# Reading the interface of a minibinder for an Acinetobacter DUF600 domain-containing protein

Target sequence: MNNLVEKQTEILNSLLQIMDSSVNGEYQSLQCTFDYYRAEDDNSVSIGEKFFYKKDDELKSEFLIYKNKAVPELVKELHTVMENHTGGNWKEFTLTLDENGKAHTKFIYE

Starting minibinder, 81 residues: GKEKLIRSKPWHFYNGKGEFLGSAPIELPKGELISEKEKEEMIESLVSLLKGVSEEDKNIVRKNFKDADDNINEIQIKEAQ

The predicted pose of the binder on its target:
């Protein structure tokens, strides 16, 4: 592959755009936790998403708004790209856009 | 379990070949509790709507939905604290 960082950045930016567009009006911060669970017996995959945003100092829970299966496809692609380059099988990652407009990621491998 | 947390977290299922099988968007009104029987009925309702999905892949969805629900309850209880 050409560049792991470039592919990761493209996917993360796409997820951030979906998160931003899923909130009506202004917000202080965005956070989405994604799950990636691969069953050992048949290699089937389950992908979860849980979205929060902060508005008026209150944490609110909403569904992401997107067409078709854009979010699970992006999450699956991200996991594939990272596993191919690092060998790691993360089970969860959290993508945050903080109050200063900075993006953060946290991956949990077990 | 924690019905409210389960209701707000969509799950998406893929088979071992990477093919998309379907999603389980749990959209229950806030504050409602569903029984294990009602969860099984929701799973079968989801499975019955899957198009072009083999019985083997339907069984994957049943198994993975139940596994995801069990894991979600434990994680989201900790996050609520």
């Amino acid at each position: 592959m050409n560049n792991l960082v470039e592919k990761q950045t493209e996917i993360l930016n796409s997820l951030l755009q979906i998160m931003d567009s899923s909130v009506n009006g202004e917000y202080q911060s965005l956070q989405c936790t994604f799950d990636y669970y691969r069953a050992e017996d048949d290699n089937s995959v389950s992908i979860g998403e849980k979205f929060f945003y902060k508005k008026d100092d209150e944490l609110k829970s909403e569904f992401l708004i997107y067409k078709n299966k854009a979010v699970p496809e992006l999450v699956k692609e991200l996991h594939t790209v990272m596993e191919n380059h690092t060998g790691g099988n993360w089970k969860e990652f959290t993508l945050t856009l903080d109050e200063n407009g900075k993006a953060h990621t946290k991956f949990i491998y077990e | 379990g924690k019905e409210k947390l389960i209701r707000s977290k969509p799950w998406h299922f893929y088979n071992g070949k990477g093919e998309f099988l379907g999603s389980a968007p749990i959209e229950l009104p806030k504050g409602e509790l569903i029984s294990e029987k009602e969860k099984e009925e929701m799973i079968e309702s989801l499975v019955s709507l899957l198009k072009g999905v083999s019985e083997e892949d339907k069984n994957i969805v049943r198994k993975n939905f139940k596994d995801a629900d069990d894991n979600i309850n434990e994680i989201q209880i900790k996050e609520a604290q």

The site on this DUF600 protein centers on a strand, target V45 to K50, which pairs with the binder's first strand through backbone hydrogen bonds. Nearby target loops carry D41, D42, F63 and Y66, and a target helix supplies P72, E73 and K76.

Every structure and binding effect described here is computed, not measured. Each mutant is compared with the reference, the best design up to that point, and changes always refer to binder residues.

## 1. K9R, E27S and I60L

What follows from K9R and E27S in the binder's strands, with I60L in its second helix?

Result: Predicted affinity holds steady, and the starting design remains the reference. Binder R9 preserves the salt bridge to target D35, though it lies near the positive target K50. Binder S27 gives up contact with target F63, and binder L60 still meets target D42.

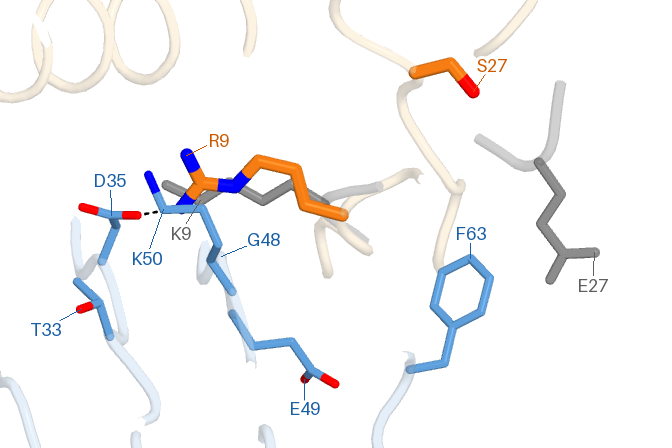
K9R and E27S, with old side chains gray, new ones orange, and target residues including D35, K50 and F63 blue. These views use one predicted model apiece and draw its polar contacts as dashes; the description keeps to bonds found in a majority of the models.

## 2. I60V

How does I60V, in the second helix, affect binding?

Result: The prediction is essentially unchanged, and isoleucine stays. The shorter valine only grazes target D42 and S44, where isoleucine rests, suggesting that this contact contributes little.

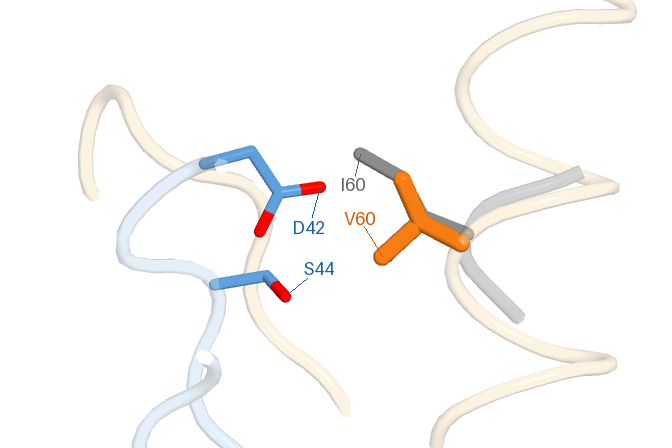
I60V beside target D42 and S44.

## 3. H12N, F13Y and F20M

What happens when first-strand changes H12N and F13Y join loop change F20M?

Result: The mutant comes out far behind in the prediction and is dropped. In the reference, binder H12 hydrogen-bonds to target E49 and Y66, while binder F13 and F20 touch target S46 and K69, respectively. The mutant cannot be placed reliably, so the cause is unresolved.

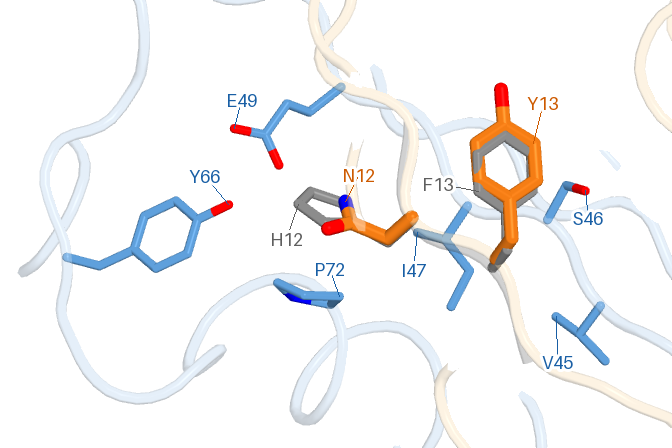
H12N and F13Y with target S46, I47, E49, Y66 and P72.

## 4. H12L, K63R and N64M

How does strand change H12L fare alongside K63R and N64M in the second helix?

Result: Predicted affinity decreases sharply, so the reference stands. No dependable complex emerges. Leucine cannot reproduce histidine's side-chain hydrogen bonds, nor methionine those from binder N64 to target S44 and S46, but neither loss is isolated here.

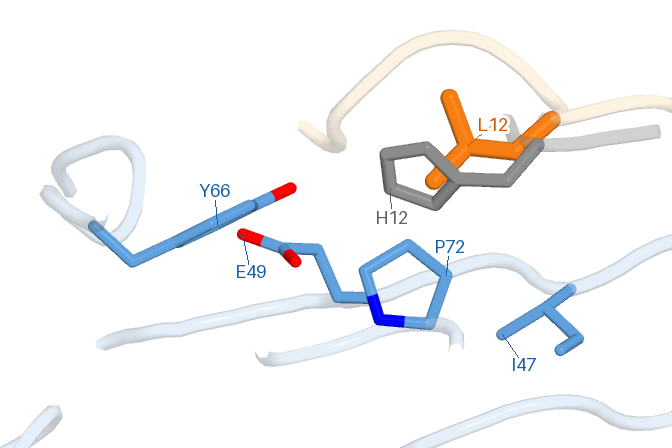
H12L with target I47, E49, Y66 and P72.

## 5. R7N, S8K and K9Y

What do the neighboring first-strand changes R7N, S8K and K9Y do?

Result: Together they are predicted to improve binding greatly, and this mutant becomes the reference. Where binder S8 hydrogen-bonds to target K50, K8 makes a backbone hydrogen bond to target S61, forms a salt bridge with target E62 and lies against target F63. Binder Y9 loses the salt bridge to target D35 but retains contact with target K50, and binder position 7 stays peripheral. The wider interface may explain the gain, though no single change can be credited.

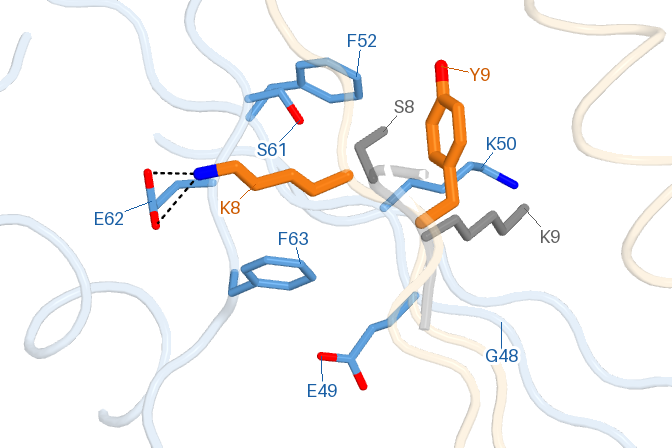
S8K and K9Y among target K50, S61, E62 and F63.

## 6. N7H, W11Y and F20Y

Where do N7H and W11Y in the first strand, plus loop change F20Y, leave the design?

Result: It falls far behind in the prediction, and the reference is kept. Binder Y11 gains a hydrogen bond to target D35 but lacks tryptophan's contact with target S46. Binder H7 settles against target F52, and binder Y20 still meets target K69. Losing the larger ring may matter, but the contacts do not clearly explain the drop.

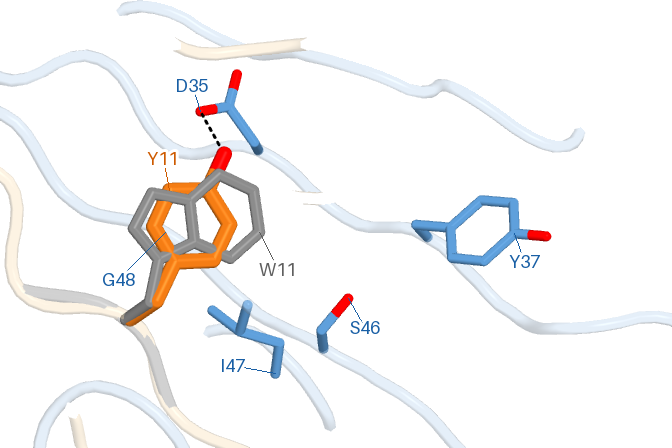
W11Y with target D35, Y37, S46, I47 and G48.

## 7. D67H

Does D67H, in the second helix, make a difference?

Result: Predicted binding stays level, and the change is not kept. Histidine leans on target Y37, which aspartate scarcely reaches, yet the added contact brings no evident benefit.

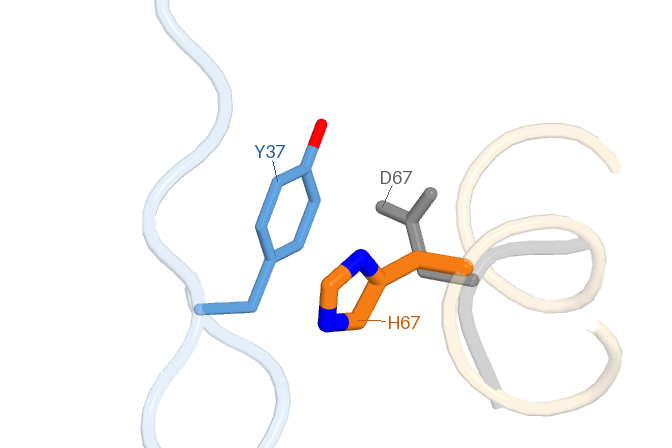
D67H beside target Y37.

## 8. Y14Q

What is the effect of Y14Q in the first strand?

Result: It is predicted to impair binding severely, so tyrosine stays. Binder Y14 lies against target V45, P72, E73 and K76 and hydrogen-bonds to E73. Glutamine keeps the backbone pairing with target V45, but its side chain engages only target K76. The ring's broad coverage of the target helix therefore seems important.

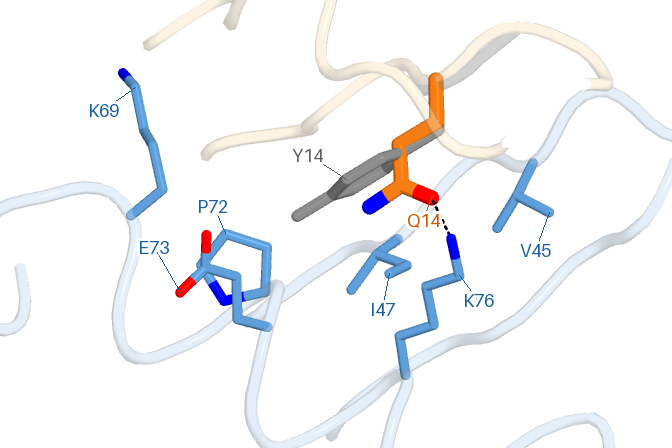
Y14Q with target V45, P72, E73 and K76.

## 9. K8F, P10L and G18H

How do first-strand changes K8F and P10L combine with loop change G18H?

Result: Predicted affinity decreases steeply, and all three are discarded. Phenylalanine cannot form the salt bridge from binder K8 to target E62. Without a trustworthy model of the complex, however, the part each change plays is unknown.

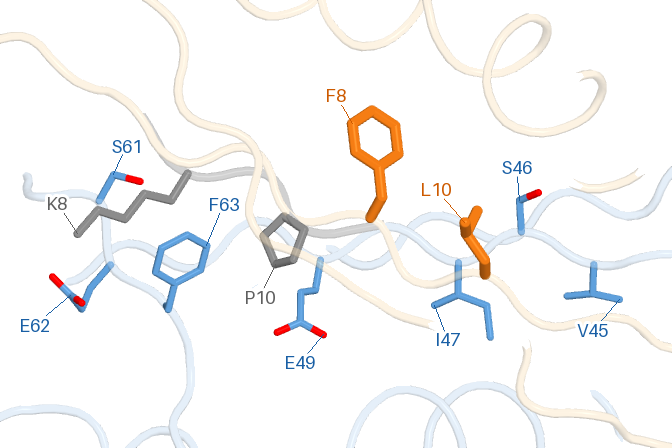
K8F and P10L, superimposed on the reference's pose, with target E49, S61, E62 and F63.

## 10. F13I, Y14L and N64K

What comes of F13I and Y14L in the first strand, with helix change N64K?

Result: The reference stays far ahead in the prediction. Binder I13 loses contact with target S46, binder L14 loses target P72 and E73, and binder W11 sheds much of its packing. Binder K64 still hydrogen-bonds to target S44. The outcome fits a need for tyrosine at binder position 14, although the other changes may contribute.

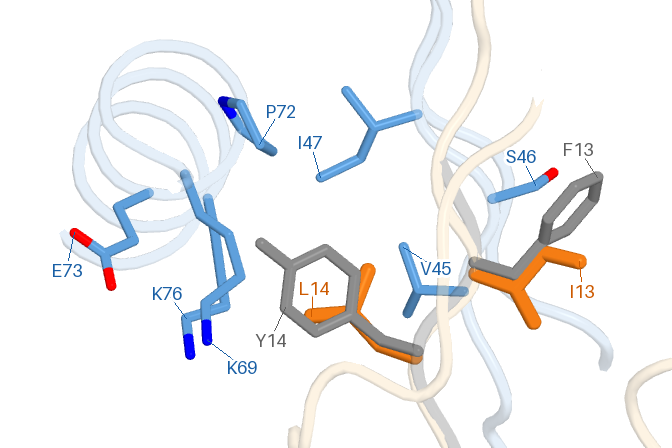
Y14L and F13I with target V45, S46, P72, E73 and K76.

## 11. N64L

How does N64L, in the second helix, fare on its own?

Result: Predicted affinity decreases, and asparagine is retained. Leucine trades the hydrogen bond to target S44 for nonpolar contact with target S44, V45 and S46. These serines probably suit a polar partner better.

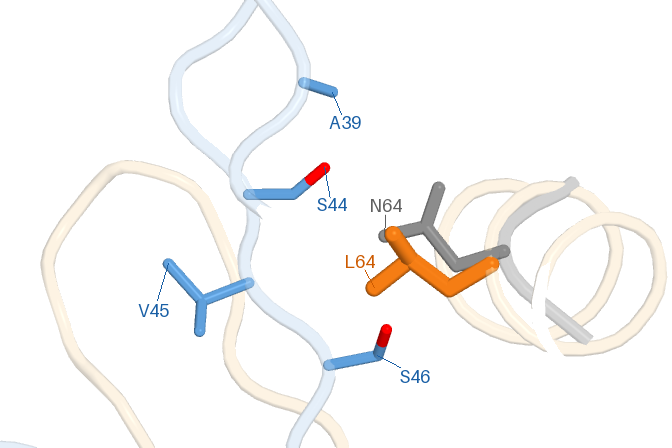
N64L with target A39, S44, V45 and S46.

## 12. P10E

What does P10E do within the first strand?

Result: Predicted affinity increases, making this mutant the reference. Glutamate keeps the backbone pairing with target E49, despite their shared negative charge. Binder N7 now touches and hydrogen-bonds to target K50, while binder I75 leaves it. Removing proline may let the strand settle differently, though that is an inference.

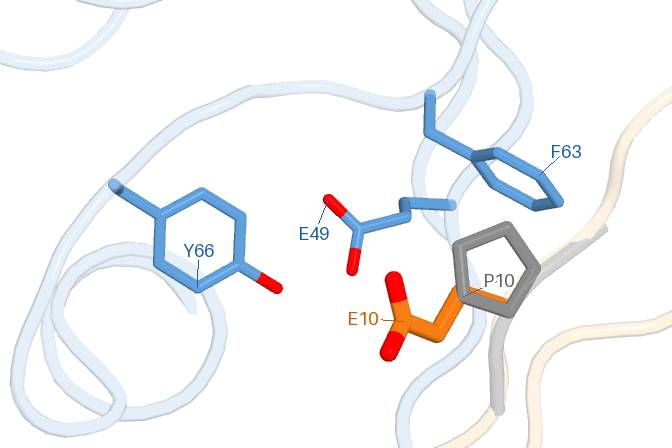
P10E with target E49, F63 and Y66.

## 13. L5T, Y14K and F20Y

What follows when loop changes L5T and F20Y accompany strand change Y14K?

Result: The combination is predicted to impair binding greatly and is set aside. In the reference, binder L5 and F20 touch target K60 and K69, respectively. The mutant's placement is uncertain, so losing the binder Y14 ring is only a plausible cause.

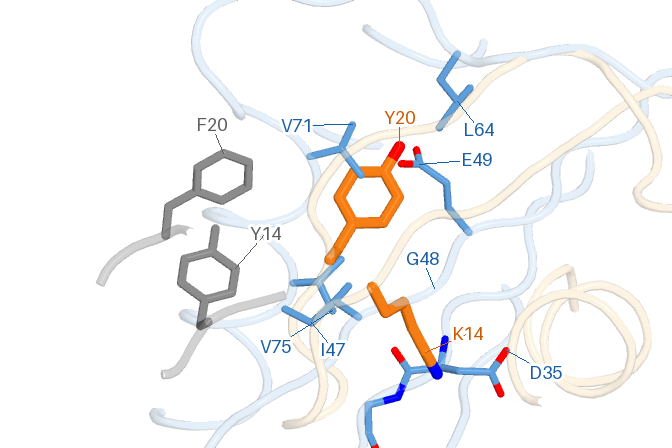
Y14K and F20Y, overlaid on the reference's pose, with target residues including I47, E49, V71 and V75.

## 14. N64Y

How does the design respond to N64Y in the second helix?

Result: It comes out far behind in the prediction, leaving the reference in place. The hydrogen bond to target S44 disappears, and tyrosine finds no lasting partner. The binder repositions and its N7 loses target K50, perhaps because the bulky ring fits poorly in the original arrangement.

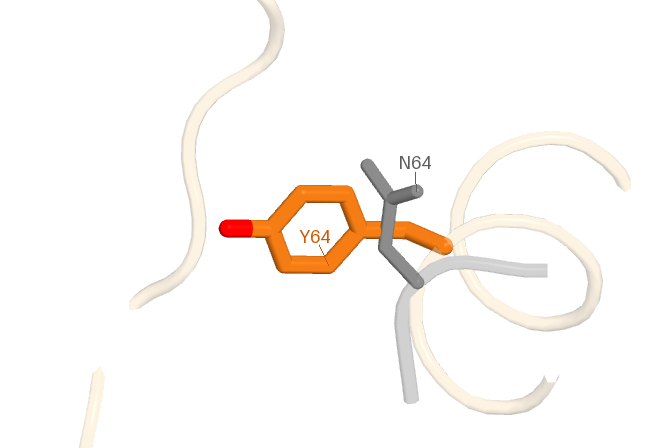
N64Y, with the reference binder superimposed on the new pose and no target residue near enough to draw.

## 15. E10A

What happens with E10A in the first strand?

Result: Alanine is predicted to impair binding, so glutamate stays. Backbone pairing with target E49 survives, but binder N7 loses target K50 and binder Y14 loses packing against target V45, despite gains elsewhere. Simply removing proline therefore seems insufficient to explain glutamate's advantage.

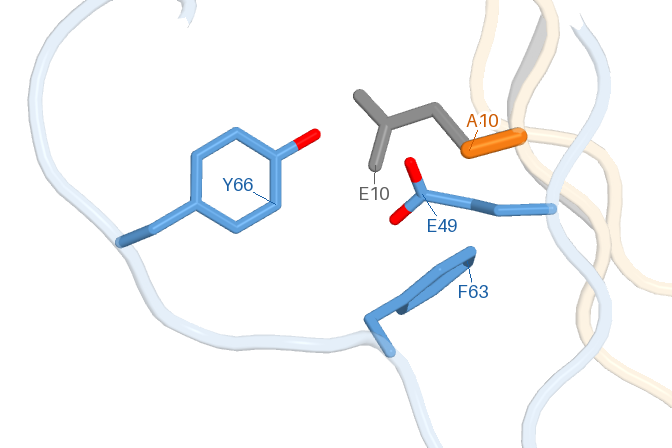
E10A with target E49, F63 and Y66.

## 16. K8V, H12Y and N64S

How do K8V and H12Y in the first strand fare with helix change N64S?

Result: The mutant comes out behind in the prediction and is not kept. Binder Y12 preserves hydrogen bonds to target E49 and Y66. However, binder V8 lacks the salt bridge to target E62, and binder S64 only brushes target S44 and S46. Either loss could contribute.

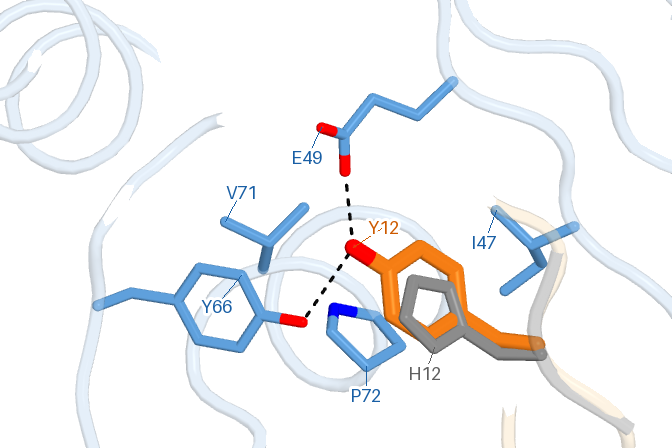
H12Y with target I47, E49, Y66, V71 and P72.

## 17. H12F

What does H12F alone do in the first strand?

Result: Predicted affinity is about the same, and histidine stays. Phenylalanine gives up hydrogen bonds to target E49 and Y66 but nestles among target I47, Y66, V71 and P72. That packing may compensate, as may new hydrogen bonds from binder E10 and N64 to target Y66 and S46.

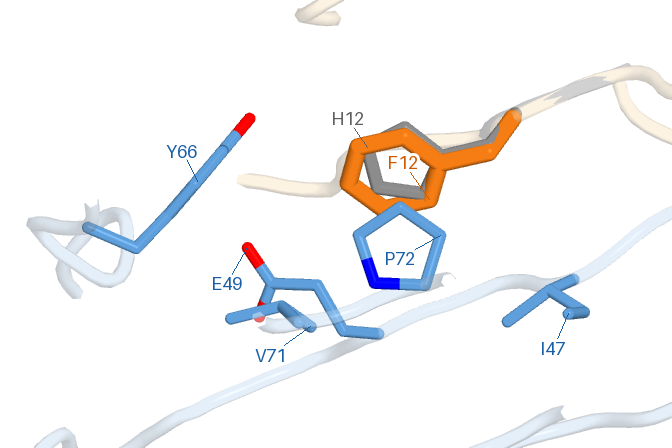
H12F with target I47, E49, Y66, V71 and P72.

## The best design and what the target favors

The best design carries R7N, S8K, K9Y and P10E, and comes out far ahead of the start in the prediction.

Final sequence: GKEKLINKYEWHFYNGKGEFLGSAPIELPKGELISEKEKEEMIESLVSLLKGVSEEDKNIVRKNFKDADDNINEIQIKEAQ

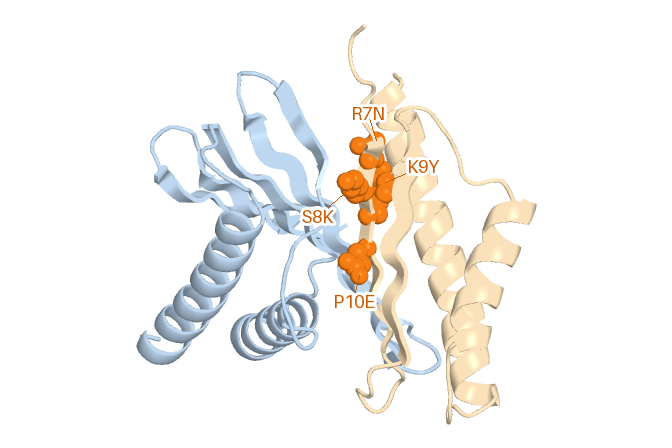
The final complex, with the target pale blue, the binder pale orange and side chains that differ from the start as orange spheres.

The predictions favor a binder strand whose positions 10, 12 and 14 pair with the backbone of target E49, I47 and V45. Along that binder strand, they prefer tyrosine at 14, accept histidine or phenylalanine at 12, and rank glutamate above proline or alanine at 10. Binder N7, K8 and Y9 are favored as a group, with K8 reaching target E62. Keeping binder W11 and F13 looks prudent, although neither is tested alone.

In the binder's second helix, the predictions favor asparagine at 64 for its hydrogen bond to target S44, while positions 60 and 67 tolerate the changes tried. They argue against removing the binder's ring at 14, placing leucine or tyrosine at 64, or assuming that extra contact alone will raise predicted affinity.